# Reworking a Nanobody Interface on an NTF2-Family Protein

## The starting design

The target is a nuclear transport factor 2 family protein from unclassified *Pelagibacterium*; the sequence used may be a single domain of it. The binder is a nanobody of 126 residues. Both chains are numbered sequentially, so binder positions do not follow an antibody scheme.

Target sequence: MKRAKSDFDAFFQSYVRAYNRSLGESVDVHGIRSHFSESFIAAGPGTVMTGDNDETFTETLQKGYAFYKSIGTRRMEVTSVEVTDIDEEHYLAKVGYQAQYEKDGEAIAIPFCVSYLLEERDGRLKVFGFVAGDEMELYRQHGLIER

Starting binder sequence: QVQLVESGGGLVQAGGSLRLSCAVSGRTFSNYDTGWFRQAPGKEREFVATILSDINSPLYADSVKGRFTISRDTAKNMVFLQMNSLKIEDTALYYCAVERFYFLGGKVFLHEDTYWGQGTQVTVSS

Structure prediction before any mutation:
Amino acid sequence: MKRAKSDFDAFFQSYVRAYNRSLGESVDVHGIRSHFSESFIAAGPGTVMTGDNDETFTETLQKGYAFYKSIGTRRMEVTSVEVTDIDEEHYLAKVGYQAQYEKDGEAIAIPFCVSYLLEERDGRLKVFGFVAGDEMELYRQHGLIER
Amino acid sequence: QVQLVESGGGLVQAGGSLRLSCAVSGRTFSNYDTGWFRQAPGKEREFVATILSDINSPLYADSVKGRFTISRDTAKNMVFLQMNSLKIEDTALYYCAVERFYFLGGKVFLHEDTYWGQGTQVTVSS
Repeated sequence: MKRAKSDFDAFFQSYVRAYNRSLGESVDVHGIRSHFSESFIAAGPGTVMTGDNDETFTETLQKGYAFYKSIGTRRMEVTSVEVTDIDEEHYLAKVGYQAQYEKDGEAIAIPFCVSYLLEERDGRLKVFGFVAGDEMELYRQHGLIER
Repeated sequence: QVQLVESGGGLVQAGGSLRLSCAVSGRTFSNYDTGWFRQAPGKEREFVATILSDINSPLYADSVKGRFTISRDTAKNMVFLQMNSLKIEDTALYYCAVERFYFLGGKVFLHEDTYWGQGTQVTVSS
């Protein structure tokens, strides 16, 4: 059965809320992990690898959110969601984000996009793959980390 | 194969200091992050500190920021964790880990080639 566009909007809003909570005092591990399938494919510049949605992912999330806070991340928001049906149970979502940072008293905003592969699982949407750009290079270009 | 040997754990009074060492054999550090995790009884293993090889910069968990300092001697293939102002809640088995972080974007970190030491016990008493 096809989903309404608003379901995808709600899915990514829910993900971003969990992301923003995780910039606080503790990582919202359940909120983040609930958006991912048991296994997923992650791709970026020059690489493809697999991830498992298990306790290894939990440990990685703790380190990852420590990094995001260390570069001054204040919040992230969804700016666009474009969905293409692959079949009755699989979707491609191109998602635009903007993240806000503060460094040395200056506010910095960085737009970026991620493409997601979504599946239907037990009546819920789950990410089973994604392709992202070079976020580390974006951080270097904006002076958030050293070259 | 990479091997990791931790040392420097022990019993210390709250407010005291300890310095943990990790000797890494097998491979050089140039392409890997080296750091520390800890596990208290009945709790999940948690991140403590690492040196991010991509930017050669330390990264700390909030709970240890300002009290712990990570450092590296690349020539000797050693990594150190200086722990000051120790608290009872710092009591844990401390693991040295070498891993390749693969930052893929989309706000997801993944890692591969993780190697763990056997751990060294730190016990902080009142």

Nothing here is measured: the structures are predicted, and each judgement about binding is computed from how the modelled interface scores.

In the starting model, the binder's third loop (CDR3) makes most of the contacts. Its Lys107 lies among target Tyr19, Tyr68, Met76 and Phe112 and forms a salt bridge with target Glu135. Nearby, Val108 packs on target Phe36, Phe57 and Phe130, while Leu110 meets Phe40, Met49 and Gly51. Around this core runs a set of charge pairs. Binder Asp33 and Glu99 both pair with target Lys63, Arg45 with Glu59, Asp62 with Lys69, and Asp54 with Arg140. Leu52 and Leu59, from the second loop (CDR2), rest on target Phe67. One feature is less comfortable: binder Glu44 sits close to target Glu55, which has the same charge.

Each round below applies two swaps to the working design, meaning the best design so far.

## 1. Asp33Glu + Leu110Phe

In the Asp33Glu + Leu110Phe variant, recognition of the target is predicted to be much poorer, and neither swap is kept. Asp33, in CDR1, pairs with target Lys63, and Leu110, in CDR3, packs on Phe40, Met49 and Gly51. Glu keeps the negative charge but is longer, and Phe is bulkier than Leu. Either change in size may disturb a close fit, but the variant's model is too uncertain to show new contacts.

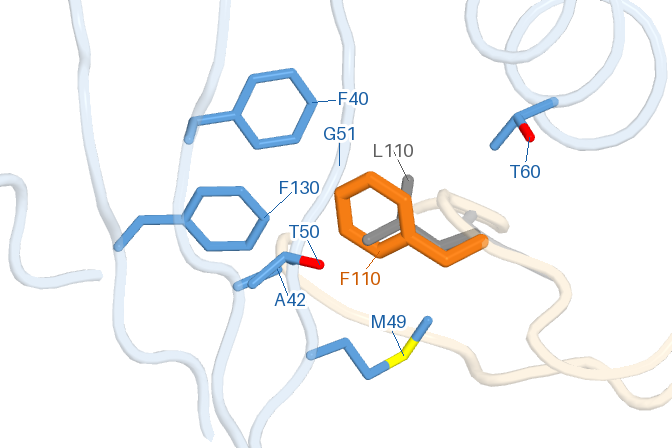
Close-up of Leu110Phe, with the old side chain in gray, the new one in orange and target residues, including Phe40, Met49 and Gly51, in blue. These views use one predicted model apiece and draw its polar contacts as dashes; the discussion ignores those that don't recur across predictions.

## 2. Lys107Leu + Phe109Gly

For this binder, Lys107Leu + Phe109Gly is predicted to be about binding-neutral, and the working design stays unchanged. Lys107 gives up its salt bridge with target Glu135 and its hydrogen bonds to Tyr101 and Tyr139. Leu107 packs instead on Tyr15, Tyr19, Met76 and Tyr97, and its backbone still bonds to Tyr68. Gly109 loses the packing of Phe109 on Gly64 and Phe67. New backbone hydrogen bonds from Gly105 to Glu135 and from Gly106 to Tyr19 may compensate in part, though the contacts do not fully explain so small a cost.

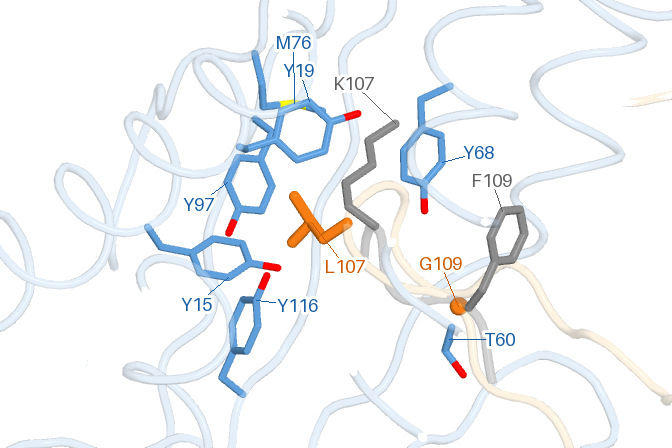
Close-up of Lys107Leu and Phe109Gly, with target Tyr15, Tyr19, Thr60, Tyr68 and Met76 among the residues drawn.

## 3. Leu104Trp + Phe109Ile

Leu104Trp + Phe109Ile leaves the binder's predicted hold on the target, versus the working design, about as it was. The swaps are not carried forward. Leu104 packs on target Ala42 and Met49; the larger Trp104 reaches Ala43, Gly44, Thr47, Phe130 and Ala132 instead. Ile109 keeps Gly64 but trades Phe67 for Tyr68. Both new side chains are nonpolar, like the old ones, which may be why the exchange of neighbours costs little.

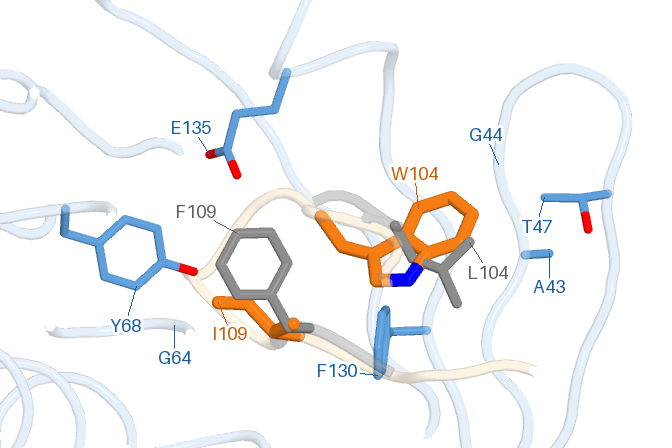
Close-up of Leu104Trp and Phe109Ile, with target Ala43, Gly44, Thr47, Gly64, Tyr68 and Phe130 among the residues drawn.

## 4. Tyr102His + Phe103Tyr

In the Tyr102His + Phe103Tyr variant, recognition of the target is predicted to be essentially intact, and the working design stands. His102 still packs on target Met49, as Tyr102 does. Phe103 touches Tyr68, Glu135, Met136 and Tyr139, whereas Tyr103 touches Phe67 and Met136. Leu104 gains Thr47, and Lys107 loses its hydrogen bond to Tyr101. Both positions stay aromatic, which plausibly limits the effect.

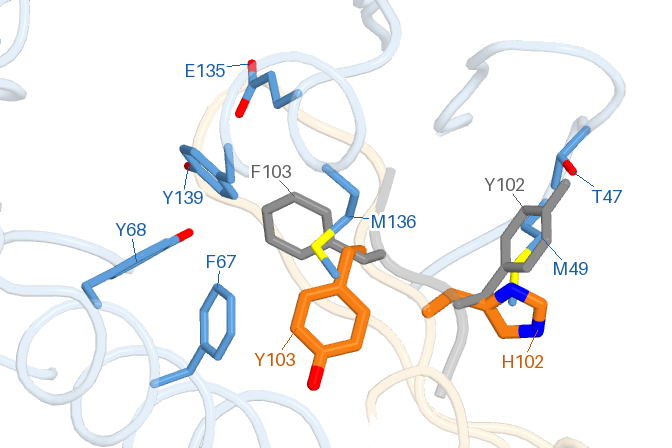
Close-up of Tyr102His and Phe103Tyr, with target Met49, Phe67, Tyr68, Met136 and Tyr139 among the residues drawn.

## 5. Asp33Asn + Phe101Leu

For this binder, Asp33Asn + Phe101Leu is predicted to hinder binding severely, and both swaps are dropped. In the working design Asp33 and Phe101 converge on target Lys63, one through a salt bridge and the other by packing. Asn is close to Asp in size but carries no charge, so losing the attraction to Lys63 is a likely factor. Phe101Leu also removes an aromatic ring, and with no reliable placement of the variant the two effects cannot be separated.

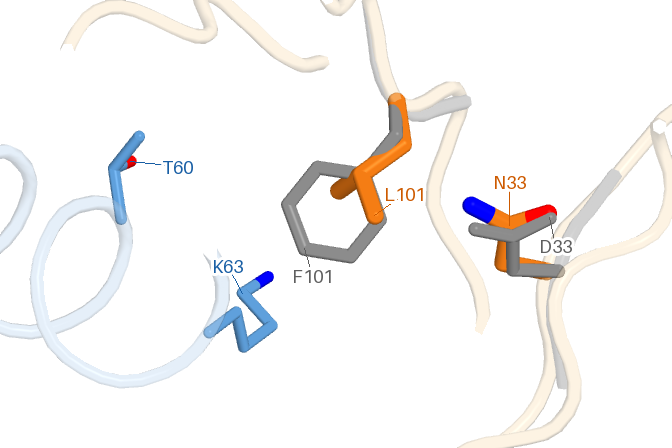
Close-up of Asp33Asn and Phe101Leu beside target Thr60 and Lys63.

## 6. Leu59Asp + Lys107Tyr

Leu59Asp + Lys107Tyr leaves the binder's predicted hold on the target, versus the working design, far looser. Neither swap is retained. Leu59, in CDR2, packs on target Ala66 and Phe67, a nonpolar patch on a helix. Asp59 would set a charge against that patch, which probably suits it badly. Tyr107, for its part, cannot replace the salt bridge that Lys107 makes with Glu135. The modelled complex is not dependable enough to say where either new side chain settles.

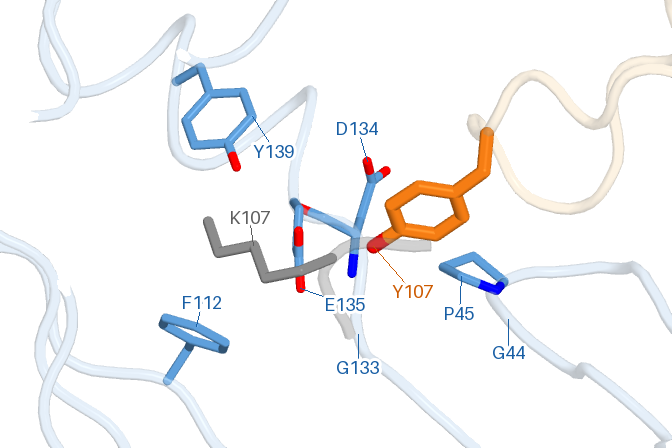
Close-up of Lys107Tyr, the variant laid onto the earlier design's pose, with target Phe112, Glu135 and Tyr139 among the residues drawn.

## 7. Asp33Glu + Phe109Tyr

In the Asp33Glu + Phe109Tyr variant, recognition of the target is predicted to be much poorer, so the working design is unchanged. Asp33Glu again lengthens the acid that faces target Lys63. Phe109 packs on Gly64 and Phe67, and Tyr109 adds a polar hydroxyl to that ring. The extra length at 33 may be hard to accommodate, but the swaps come together and the model gives no trustworthy contacts with which to divide the blame.

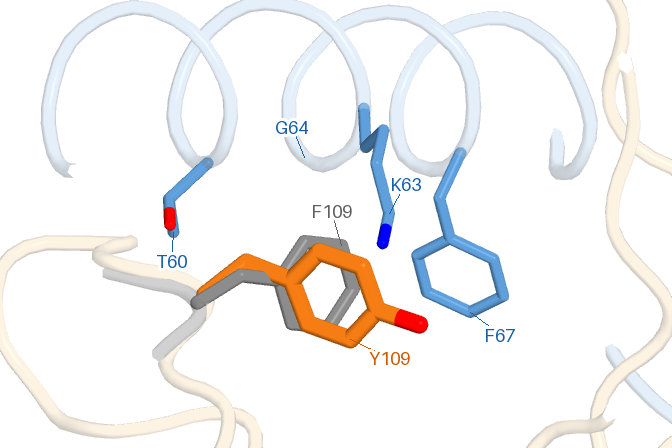
Close-up of Phe109Tyr beside target Thr60, Lys63, Gly64 and Phe67.

## 8. Asp33Thr + Leu104Arg

For this binder, Asp33Thr + Leu104Arg is predicted to hinder binding strongly, and neither swap goes forward. Thr33 has no charge to offer target Lys63. Leu104 packs on Ala42 and Met49, and Arg104 would bring a positive charge to these nonpolar neighbours. Both changes look unfavorable on grounds of polarity, though this is inferred from the old contacts alone, since the variant's own arrangement is unresolved.

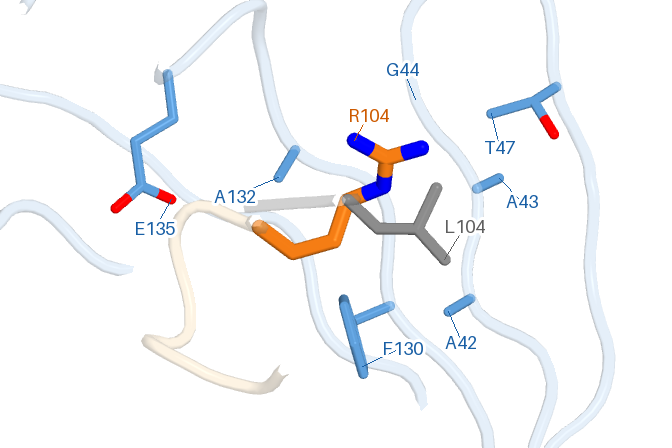
Close-up of Leu104Arg, with target Ala42, Ala43, Thr47, Phe130 and Glu135 among the residues drawn.

## 9. Phe103Ile + Leu104Phe

Phe103Ile + Leu104Phe leaves the binder's predicted hold on the target, versus the working design, tighter. Both swaps are carried forward. Ile103 gives up Tyr68, Glu135 and Tyr139 but keeps Met136 and gains Phe67. Phe104 keeps Ala42 and Met49 and adds Ala43, Thr47 and Phe130. The larger aromatic side chain at 104 probably covers more of this largely nonpolar surface. Elsewhere, Ile55 now reaches Phe67 and Phe101 reaches Thr60, while Gly106 loses its backbone hydrogen bond to Glu135. The pair shares the credit, as no round tests either swap alone.

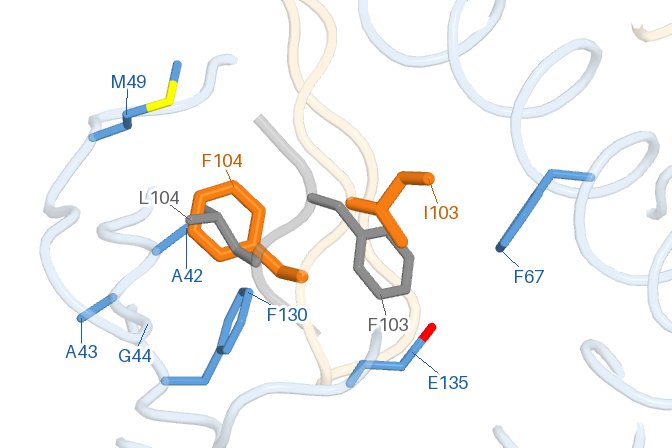
Close-up of Phe103Ile and Leu104Phe, with target Ala42, Ala43, Met49, Phe67 and Phe130 among the residues drawn.

## 10. Lys107Pro + Phe109Ala

In the Lys107Pro + Phe109Ala variant, recognition of the target is predicted to be much poorer, and the working design is kept. Pro107 packs on target Tyr15, Tyr19, Tyr65 and Tyr68 but loses the salt bridge with Glu135 and the hydrogen bond to Tyr139. Ala109 retains only Thr60 from a group that included Leu61, Gly64, Tyr65 and Tyr68. Round 2 tolerated losses at the same two positions, so the rigidity of proline may matter here, straining the loop.

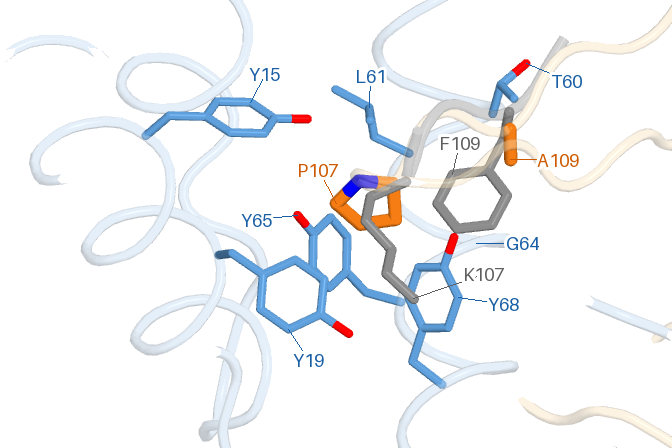
Close-up of Lys107Pro and Phe109Ala, with target Tyr15, Tyr19, Thr60, Tyr65 and Tyr68 among the residues drawn.

## 11. Asn56Asp + Glu99Asp

For this binder, Asn56Asp + Glu99Asp is predicted to hinder binding, and neither swap is adopted. Position 56, in CDR2, has no steady contact with the target before or after. Asp99 keeps the salt bridge with target Lys63. Being shorter than Glu, it may draw the loop into a slightly different position: Phe101 loses Thr60 and Ile55 loses Phe67, while Phe47 gains Gln62. These small shifts explain the result only in part.

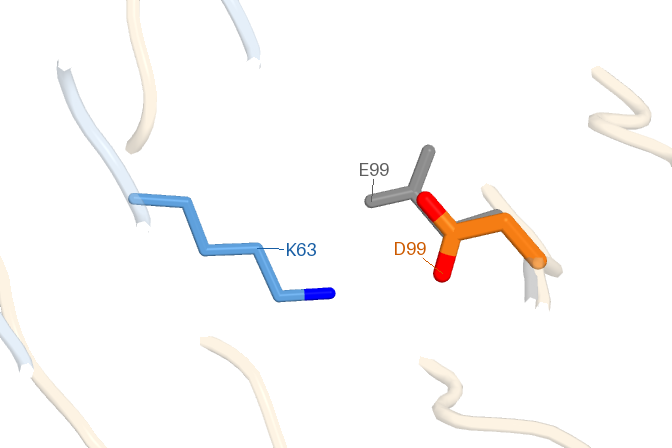
Close-up of Glu99Asp beside target Lys63.

## 12. Leu59Ala + Gly106Ala

Leu59Ala + Gly106Ala leaves the binder's predicted hold on the target, versus the working design, far looser. Both swaps are discarded. Ala59 is much smaller than the Leu that packs on target Ala66 and Phe67, so lost nonpolar contact is a likely contributor. Gly106 makes a backbone hydrogen bond to Tyr15, and Ala adds a methyl group there. Whether that bond survives cannot be read from so uncertain a model.

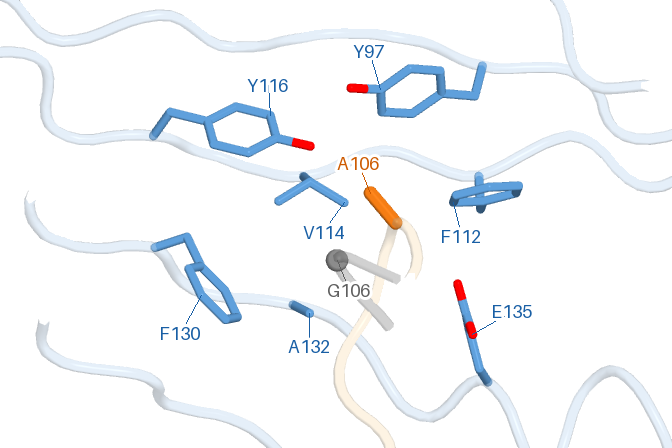
Close-up of Gly106Ala, with target Tyr97, Phe112, Tyr116, Phe130 and Glu135 among the residues drawn.

## 13. Lys107Leu + Leu110Ile

In the Lys107Leu + Leu110Ile variant, recognition of the target is predicted to be much poorer, and the working design remains. Leu107 packs on target Tyr15, Tyr19 and Met76 and makes backbone hydrogen bonds to Tyr15 and Tyr68, but the charge pairing with Glu135 is gone. Ile110 keeps Phe40 and Met49 and loses Gly51. Val108 and Phe109 also shed contacts. The lost salt bridge may contribute, yet Lys107Leu was tolerated beside Phe109Gly in round 2, so its effect seems to depend on the surrounding residues.

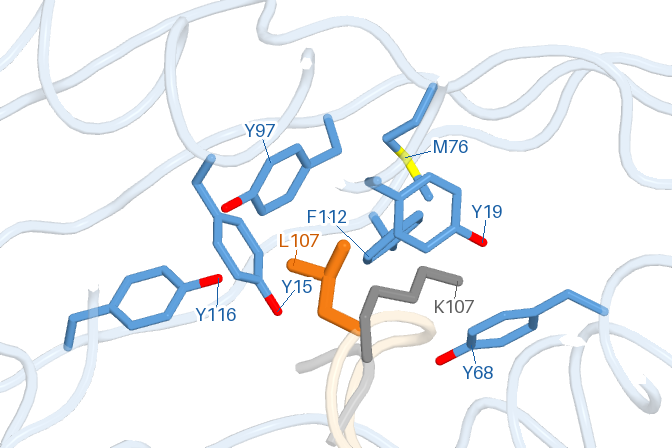
Close-up of Lys107Leu, with target Tyr15, Tyr19, Tyr68, Met76 and Phe112 among the residues drawn.

## 14. Asp54Glu + Asn56Asp

For this binder, Asp54Glu + Asn56Asp is predicted to help binding, and both swaps join the working design. Asp54, in CDR2, has only a marginal contact with target Met136. Glu54 packs on Met136 and forms a salt bridge with Arg140, probably because the longer acid reaches further. Asp56 still has no steady contact, and Phe47 gains Gln62. The visible gain is at 54, but the swaps were not tested separately.

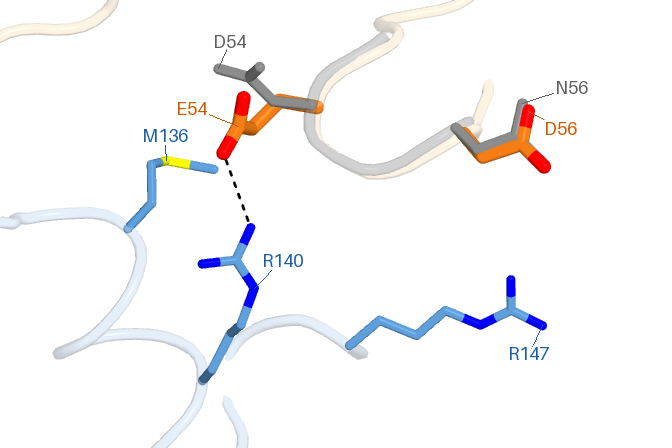
Close-up of Asp54Glu and Asn56Asp beside target Met136, Arg140 and Arg147.

## 15. Leu52Val + Glu112Met

Leu52Val + Glu112Met leaves the binder's predicted hold on the target, versus the working design, far looser. Neither swap is kept. Leu52 packs on target Phe67, and the shorter Val52 has no steady contact, a probable loss of nonpolar cover. Met112 packs on Met49 just as Glu112 does. Ile55, Phe101 and Ile103 also lose contacts, with Phe67, Thr60 and Met136 respectively.

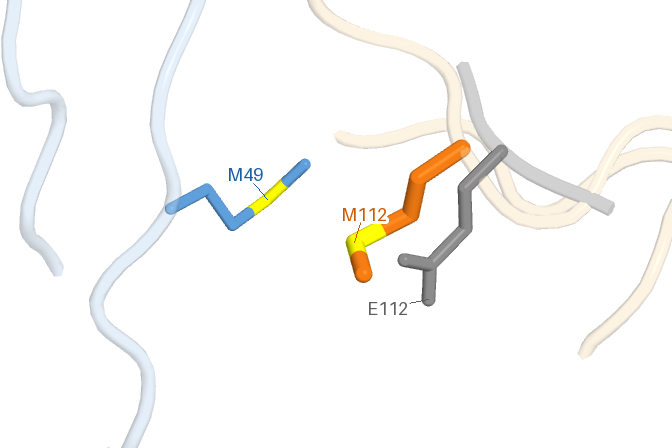
Close-up of Glu112Met beside target Met49.

## 16. Tyr102Gly + Glu112Lys

In the Tyr102Gly + Glu112Lys variant, recognition of the target is predicted to be poorer, so the working design is unaltered. Tyr102 packs on target Thr47 and Met49; Gly102, with no side chain to offer, has no steady contact. That loss is the likeliest factor, since Lys112 still packs on Met49 despite its reversed charge. Ile103 gains Ala42 and Thr47, but Ile55 loses both Phe67 and Ile145.

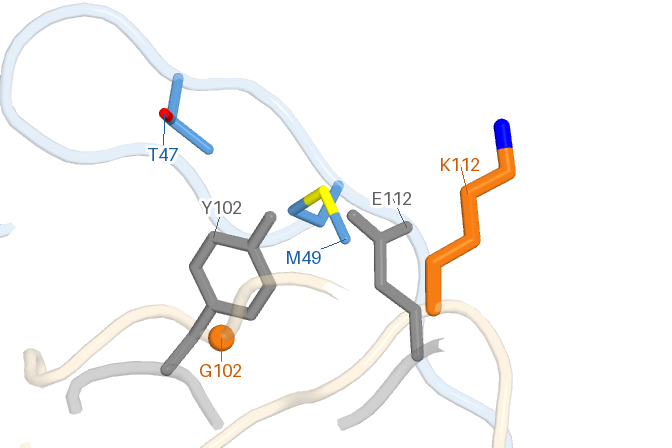
Close-up of Tyr102Gly and Glu112Lys beside target Thr47 and Met49.

## 17. Phe101Tyr + Val108Lys

For this binder, Phe101Tyr + Val108Lys is predicted to hinder binding severely, and both swaps are rejected. Val108 sits among four target aromatics, Phe36, Phe40, Phe57 and Phe130. A charged Lys is probably a poor match for such nonpolar company. Phe101 packs on Thr60, Lys63 and Gly64, and Tyr adds a hydroxyl there. The prediction does not settle on a credible arrangement, so the share of each swap stays open.

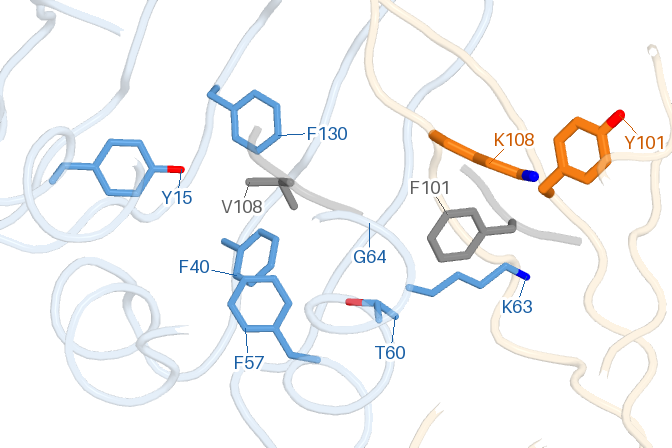
Close-up of Phe101Tyr and Val108Lys, the variant laid onto the earlier design's pose, with target Phe40, Phe57, Thr60, Lys63 and Phe130 among the residues drawn.

## 18. Thr50Ser + Gly105Ser

Thr50Ser + Gly105Ser leaves the binder's predicted hold on the target, versus the working design, looser. Neither swap is carried forward. Ser50, smaller than Thr, has only slight contact with target Lys63. Ser105 packs on Phe112 and Gly133 and makes hydrogen bonds to the Gly133 backbone through both its backbone and its side chain. Meanwhile Ile55 loses Ile145 and Val108 loses Phe40. The thinner contact at 50 may contribute, but the contacts as a whole do not explain the decline.

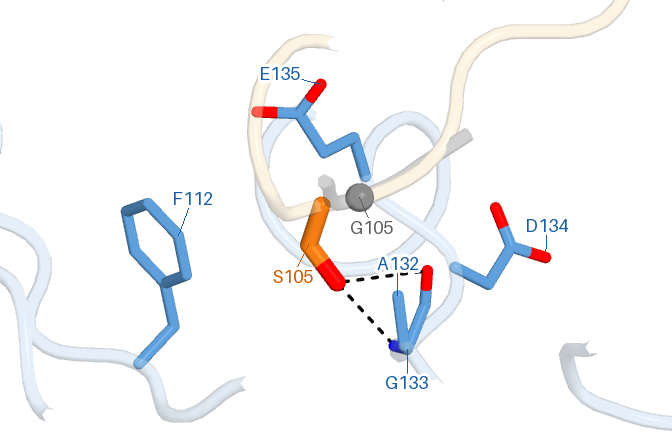
Close-up of Gly105Ser, with target Phe112, Ala132, Gly133 and Glu135 among the residues drawn.

## The resulting design

The best design carries four swaps, Asp54Glu, Asn56Asp, Phe103Ile and Leu104Phe. Its modelled interface is confident, and its predicted hold on the target is much tighter than that of the starting design.

Final binder sequence: QVQLVESGGGLVQAGGSLRLSCAVSGRTFSNYDTGWFRQAPGKEREFVATILSEIDSPLYADSVKGRFTISRDTAKNMVFLQMNSLKIEDTALYYCAVERFYIFGGKVFLHEDTYWGQGTQVTVSS

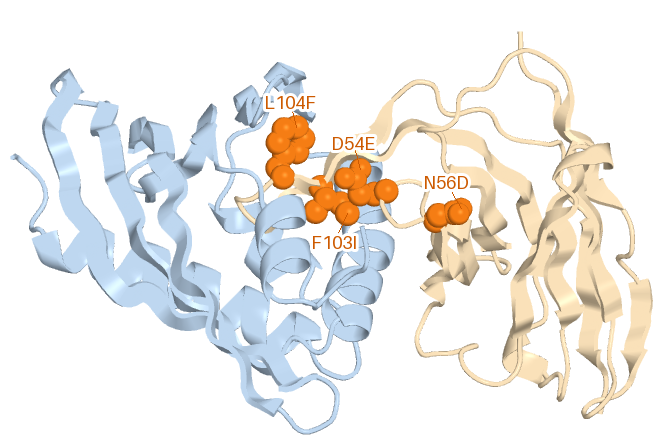
The whole final complex, with the target in pale blue, the binder in pale orange and the side chains that differ from the start as orange spheres.

## What this target wants from a binder

The predictions favor a nonpolar CDR3 core. Val108 belongs among target Phe36, Phe40, Phe57 and Phe130, and a large nonpolar side chain suits position 104, where Phe did well beside Ile103 and Trp was tolerated. Charge at 104 or 108 is best avoided, although both charged swaps had partners. Leu110 is best left alone, since both variants that changed it fared badly. Position 102 favors a ring over glycine.

In CDR2, Leu52 and Leu59 supply nonpolar cover for target Phe67, and shorter or charged replacements coincided with large losses. Glu54 is favored for its reach to Met136 and Arg140, with the caution that it arrived together with Asp56.

Around target Lys63, the predictions favor keeping Asp33 exactly: Glu, Asn and Thr all accompanied severe losses, so charge alone does not seem to be enough. Glu99 is also the safer choice over Asp, and Phe101 over Leu or Tyr.

Lys107 offers both nonpolar contact and a salt bridge with Glu135. Leu was tolerated there once and not a second time, so Lys is the prudent choice, and Pro and Tyr are best avoided. Position 109 accepted Gly and Ile in some settings, but the final design keeps Phe. Gly105 and Gly106 are also best left as they are, though no round isolates either one.